The target is a lasso peptide biosynthesis PqqD family chaperone from Actinomycetes.

Its sequence: MTRLRSDIACCPTDEGMVLLDERNGRYWQLNATGATVLQALLDGAGPQQIADRLAATRPVPRDRAAADVTALLDRLTRCGLVVDAP

Our starting nanobody, numbered sequentially along the chain: EVQLVESGGGLVQPGRSLTLSCAASGFTVSTNGMGWYRQAPGKQRELVAAIIAGIIFYADSVKGRFTISRDNAKNSIYLQMNSLRPEDTALYYCALALPLRSGGLSSFEFYWGQGTQVTVSS

Co-folded model of the target and the binder:
């Protein structure tokens, strides 16, 4: 189950979402699609479920949606923003 | 060249106010994420306040006492610090976050000023 690292503040914006890492003095910005994907991950949806939802509701091929979700999750993990909890 | 110059720090008594200023050059404050951070002796640097993407964030320890603002005409940001406490004693830094890439998730490179010392003591 994907969770935000405990010291990451999450702030909705008109354009998407800001993730703030106060400990390291860093922040990141997600666009509307990225914010939707992150929220679904935090709600317990798997990457494949999210890709299916994106492909069903947006003009994007399923394989592109899957690649985009996987790439975003990989970036979130590498940036230290999310962790995989039991 | 990006430069951030903080000013307005000093020695003040508890309960008093200070205004910190950060003059920016080499970029436009209106289009970038900016904020104030502080580092007290023996502690890690911590966020105090930030303006990013149209939102303003404050650390819980300063909410209701500190106000961040931006003056685009002077290319500057400010931190109004009211009801100062000894625990607010720290070196205060202005910070700029410049985007490294655009897309679904944008990351930022941070630039820091030299800092301005605020000391709250009797």
């Amino acid at each position: 189950m994907t969770r935000l690292r405990s010291d990451i503040a999450c702030c909705p914006t008109d354009e998407g979402m800001v993730l703030l890492d106060e400990r390291n003095g860093r922040y990141w910005q997600l666009n509307a699609t990225g914010a939707t994907v992150l929220q679904a991950l935090l709600d317990g949806a798997g990457p494949q479920q999210i890709a299916d939802r994106l492909a069903a509701t947006r003009p994007v091929p399923r394989d592109r949606a899957a690649a985009d979700v996987t790439a975003l999750l990989d970036r979130l993990t590498r940036c230290g923003l999310v962790v995989d909890a039991p | 060249e990006v430069q951030l110059v903080e000013s307005g720090g000093g020695l003040v008594q508890p309960g008093r106010s200070l205004t910190l200023s950060c003059a920016a050059s080499g970029f436009t404050v209106s289009t970038n994420g900016m904020g104030w951070y502080r580092q007290a002796p023996g502690k890690q640097r911590e966020l105090v306040a930030a303006i990013i993407a149209g939102i303003i964030f404050y650390a819980d320890s300063v909410k209701g006492r500190f106000t961040i603002s931006r003056d685009n005409a002077k290319n500057s940001i400010y931190l109004q610090m009211n009801s100062l406490r000894p625990e607010d004693t720290a070196l205060y830094y202005c910070a700029l976050a410049l985007p490294l890439r655009s897309g679904g998730l944008s990351s930022f490179e941070f630039y820091w000023g030299q800092g301005t010392q605020v000391t709250v003591s009797s």

Every structure here, and every gain or loss in binding, is a computational estimate rather than a measurement.

## F110E

We begin in the binder's CDR3, where F110 rests against target Y27, and make F110E. The mutant is predicted to bind worse, so the starting design remains our parent sequence, the one we build on and compare with. The glutamate cannot be placed reliably, but a charged group is probably a poor substitute for a ring lying against a tyrosine.

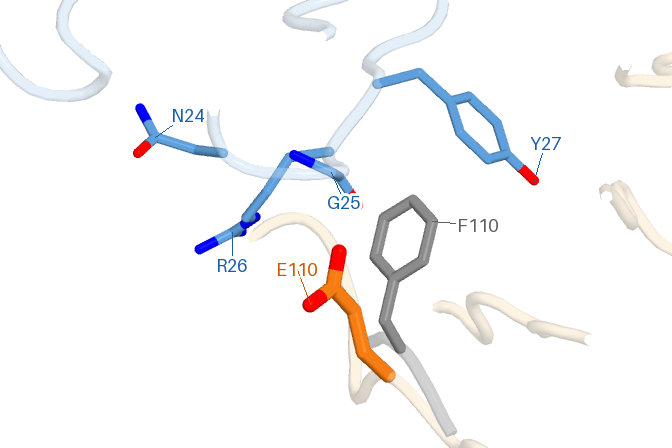
F110E is overlaid on the parent's pose, with the old side chain gray, the new one orange and target N24, G25, R26 and Y27 blue. Here and below, any dashes link polar atoms that lie close in one sampled model; only those that persist from model to model count as bonds in the text.

## F108Y

F108Y adds a hydroxyl to a CDR3 ring that touches target Y27, W28 and Q29. Predicted affinity decreases, and we keep phenylalanine. No dependable pose emerges; perhaps this patch has little room for an extra polar group.

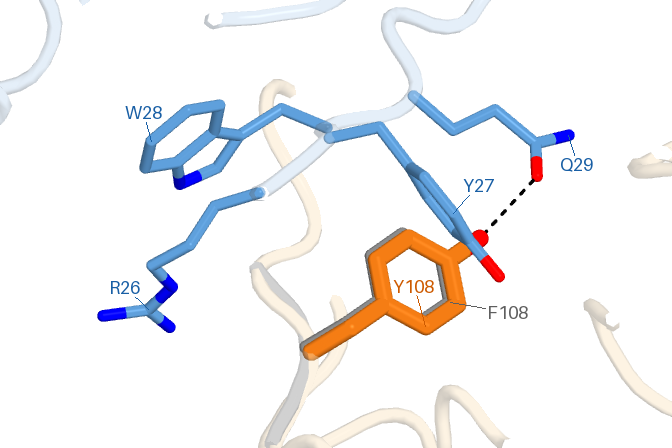
F108Y appears beside target R26, Y27, W28 and Q29.

## S107W

Next door, binder S107 only grazes target W28 and R75, and S107W puts a large aromatic there. This mutant scores below the parent sequence and is set aside. Its placement is uncertain, so crowding of the loop is only a guess at the cause.

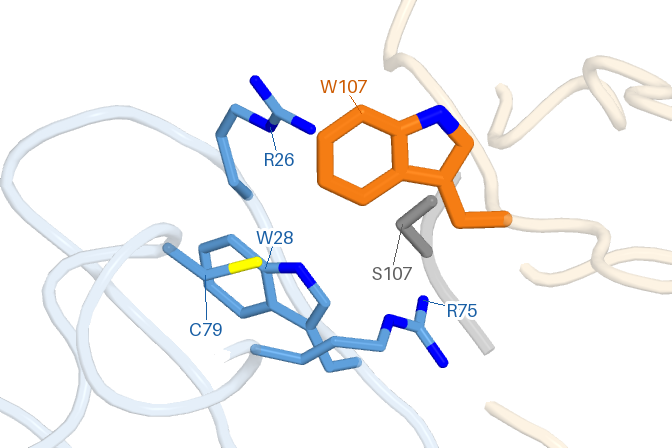
S107W is superimposed on the parent's pose near target R26, W28, R75 and C79.

## F57Y

Now to CDR2, where F57 lies against target L20 and E22. With F57Y, the modelled interaction gets stronger, and this becomes the parent sequence.

The ring keeps target L20, reaches A9 and hydrogen bonds to E22. That suggests a good match to a mixed surface: a ring for the leucine, a hydroxyl for the glutamate. Elsewhere, binder Y37 and L47 gain hydrogen bonds to the target backbone at D21 and E22, while binder G104 loses its bond to target N31.

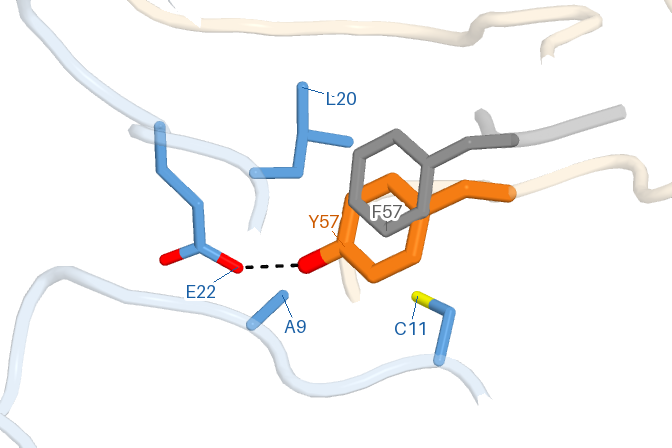
F57Y is shown with target A9, C11, L20 and E22.

## F108P

In this parent sequence, binder F108 touches target Y27 and Q29 and shares a backbone hydrogen bond with Y27. F108P brings a large predicted loss, and we discard it. There is no trustworthy structure to inspect, but proline removes both the aromatic ring and the backbone NH, and may also distort the loop.

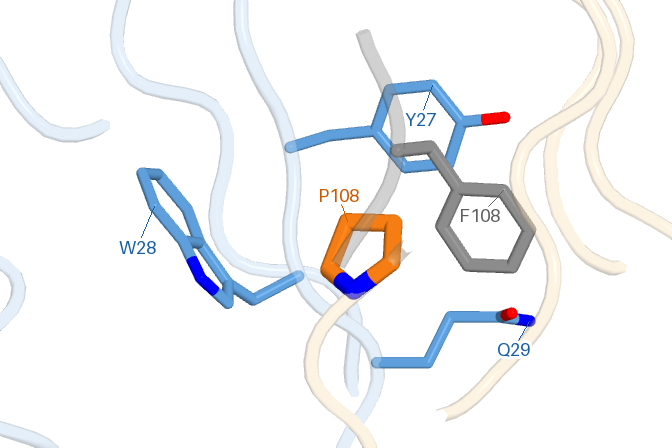
F108P sits alongside target Y27, W28 and Q29.

## L100I

L100I moves the branch point of a CDR3 side chain that just brushes target R26. Predicted affinity increases, and we carry the mutation forward with F57Y.

The isoleucine makes no consistent contact with the target. Binder G104 regains its backbone bond to target N31, while framework Y37 and L47 trade their contacts at target D21 and E22 for G25. Direct contacts don't explain this gain; an effect on loop shape is one possibility.

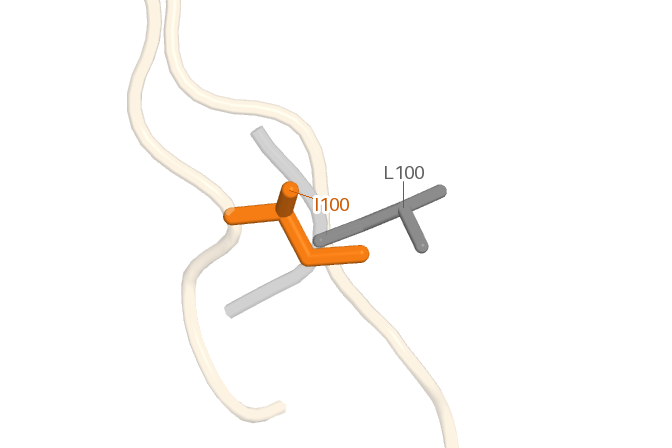
L100I is shown with the earlier binder overlaid on the new pose and no target residue near enough to draw.

## I52Q

Back in CDR2, I52 nestles against target V18 and Y27, and I52Q makes it polar. The mutant scores far below the parent sequence, so isoleucine stays. The complex cannot be modelled with confidence. Presumably an amide gives up water here without finding good partners on a largely nonpolar patch.

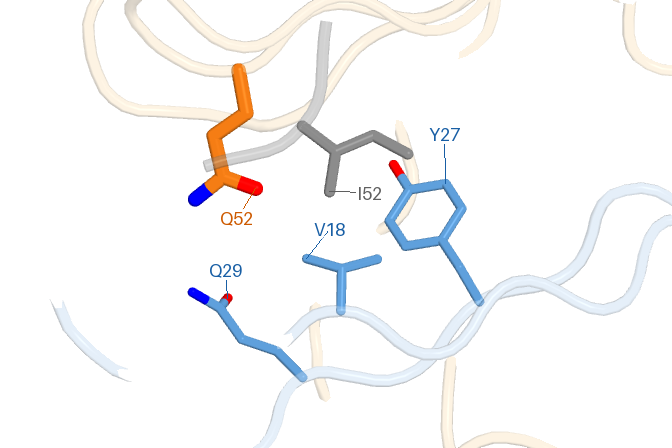
I52Q is laid over the parent's pose by target V18, Y27 and Q29.

## L105N

Consider CDR3 residue L105. Its side chain sits among target W28 and L30, on a strand, and R75 and L76, on a helix, and its backbone hydrogen bonds to R75. With L105N, the modelled interaction gets much weaker, and we retain leucine.

Asparagine finds no stable contact, and the binder's framework lets go of target G25, although a few contacts form elsewhere. The two side chains are similar in size, which points to lost hydrophobic packing.

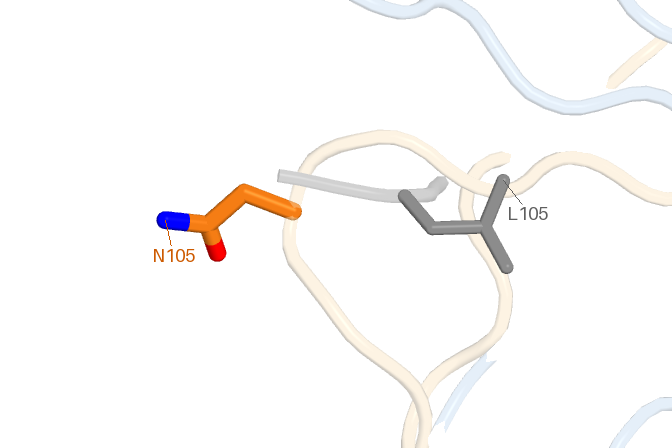
L105N appears with the earlier binder superimposed on the new pose, without any target residue in drawing range.

## F108L

F108L keeps a hydrophobic side chain where the binder's ring meets target Y27, W28 and Q29. Predicted affinity decreases sharply, and the parent sequence stands. We get no reliable pose, but taken with tyrosine and proline, this suggests that the site prefers a flat, unsubstituted aromatic ring.

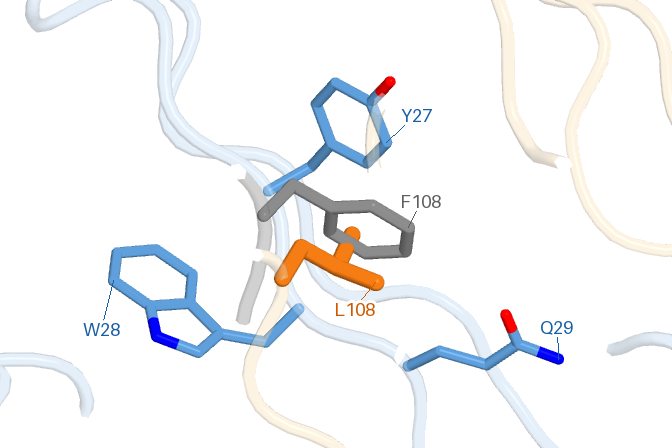
F108L is drawn against target Y27, W28 and Q29.

## L105A

L105A trims the leucine lying among target W28, L30, R75 and L76 to a methyl group. The mutant is predicted to bind far worse and goes no further. Its geometry is unresolved, though alanine is plausibly too short to bridge the target's strand and helix.

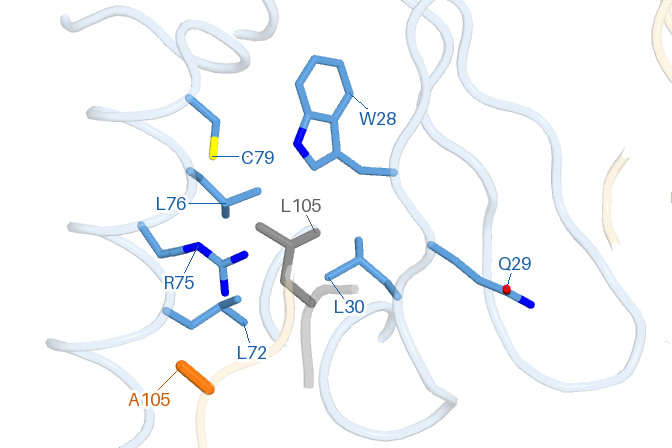
L105A is overlaid on the parent's pose among target residues including W28, L30, R75 and L76.

## L105W

What about tryptophan in that same hollow between target W28, L30, R75 and L76? L105W scores below the parent sequence, so leucine remains.

The indole touches all of those residues, plus target L72 and L81. However, the backbone bond to target R75 disappears, as does binder Y37's bond to target G25. The bulk may shift the binder, so touching more residues need not mean a better fit.

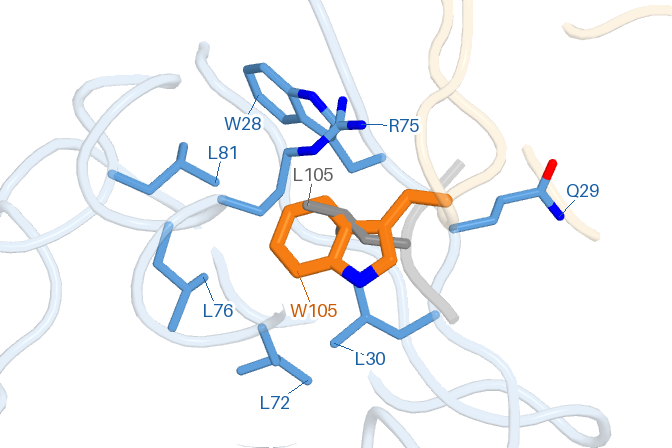
L105W is surrounded by target W28, Q29, L30, L72, R75, L76 and L81.

## S106W

Binder S106, also in CDR3, pairs backbone to backbone with target Q29. Enlarging it with S106W gives a large predicted loss, and we stay with serine. Without a credible pose, we can only suspect that the big ring keeps the two backbones apart.

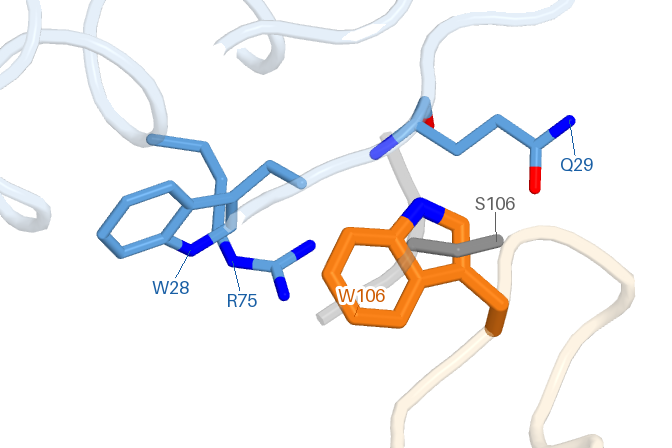
S106W is placed on the parent's pose beside target W28, Q29 and R75.

## L105E

L105E introduces a negative charge where leucine contacts target W28, L30, R75 and L76. The modelled interaction gets weaker, and the mutation is dropped.

Glutamate touches only target R75, and the binder's framework contacts move from target G25 to E22. Lost hydrophobic packing is again the likely cost. The nearby positive charge might explain why the penalty is milder than for asparagine or alanine.

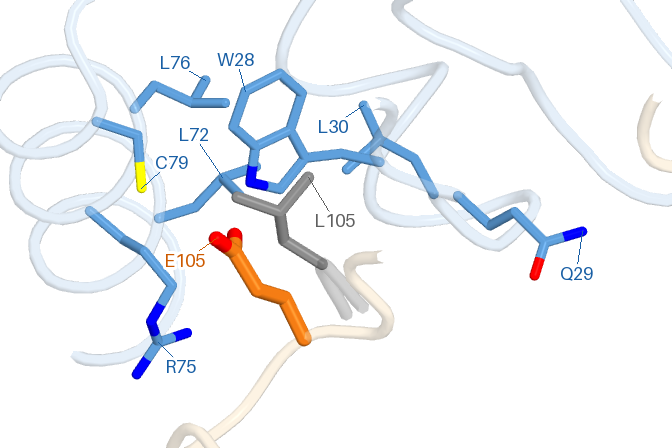
L105E is shown among target residues including W28, L30, L72, R75 and L76.

## Y57G

Y57G removes the CDR2 side chain that leans on target L20 and hydrogen bonds to E22. Predicted affinity decreases steeply, so we hold on to tyrosine. The mutant's position is uncertain, but glycine can supply neither side-chain interaction and may loosen the backbone too.

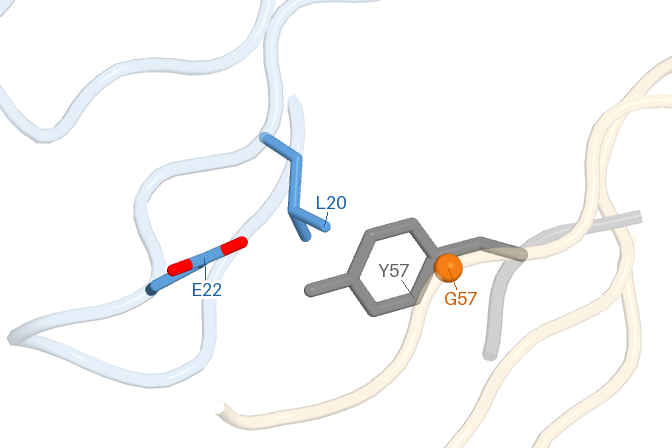
Y57G appears next to target L20 and E22.

## L105Y

With L105Y, a phenol takes leucine's place against target W28, L30, R75 and L76. It scores far below the parent sequence and is not kept. A rigid ring with a polar tip may fit this hollow poorly, but with no convincing pose, contacts cannot tell us why it fares worse than tryptophan.

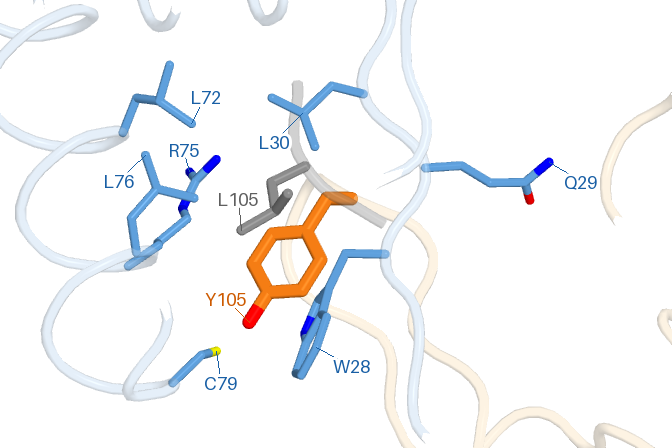
L105Y is drawn with target residues including W28, L30, L72, R75 and L76.

## G104I

CDR3 residue G104 meets target N31 through a backbone hydrogen bond, and G104I gives it a branched hydrophobic side chain. The result is a predicted gain, and we keep it. Isoleucine preserves the bond while settling against target N31 and L72, so it probably adds packing without disturbing the backbone pairing.

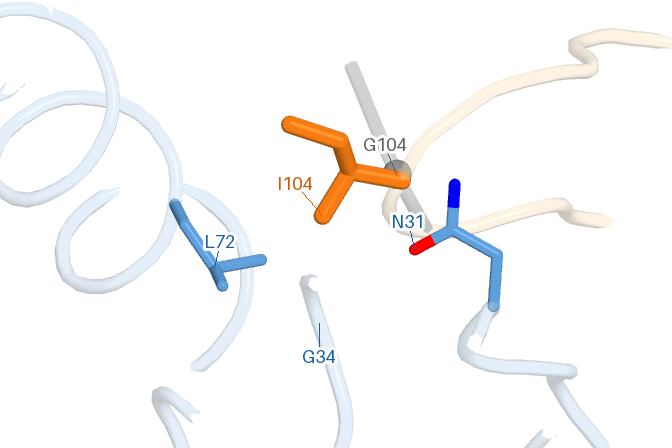
G104I is shown near target N31, G34 and L72.

## What the predictions favor

The best design in this series is F57Y/L100I/G104I. It is predicted to bind far better than the start, with a confidently modelled interface.

Its sequence: EVQLVESGGGLVQPGRSLTLSCAASGFTVSTNGMGWYRQAPGKQRELVAAIIAGIIYYADSVKGRFTISRDNAKNSIYLQMNSLRPEDTALYYCALALPIRSGILSSFEFYWGQGTQVTVSS

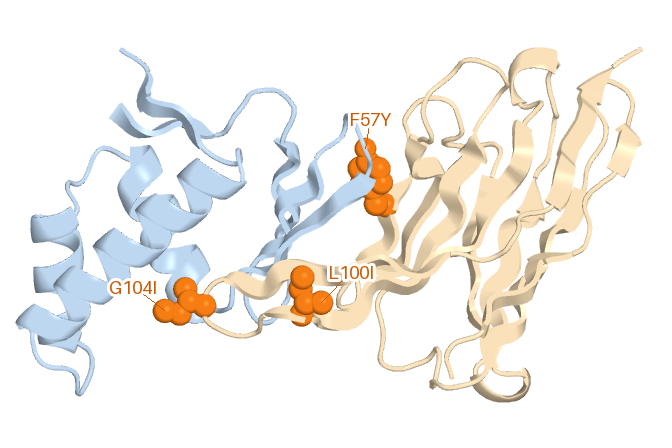
The whole complex shows the target in pale blue and the binder in pale orange, with the F57Y/L100I/G104I side chains as orange spheres.

So what does this target want? The predictions favor a CDR3 whose backbone pairs with target N31 and Q29 through binder positions 104 and 106. Around that pairing, they favor isoleucine at 104 to reach target L72, leucine at 105 between the target's strand and helix, and phenylalanines at 108 and 110 against target Y27. Isoleucine at binder position 100 seems to help indirectly.

In CDR2, they favor a hydrophobic residue at 52 against target V18 and Y27, and tyrosine at 57 to serve both target L20 and E22. Binder Y37, L47, I55, A97 and R101 also touch the target, but their preferences are untested here.

The changes to avoid, on these predictions, are polar or charged replacements at binder positions 52, 105 and 110, tryptophan at 106 or 107, and stripping the side chain from 57. At 105 and 108, shape appears to matter along with hydrophobicity, since every replacement tried scores below the original leucine or phenylalanine.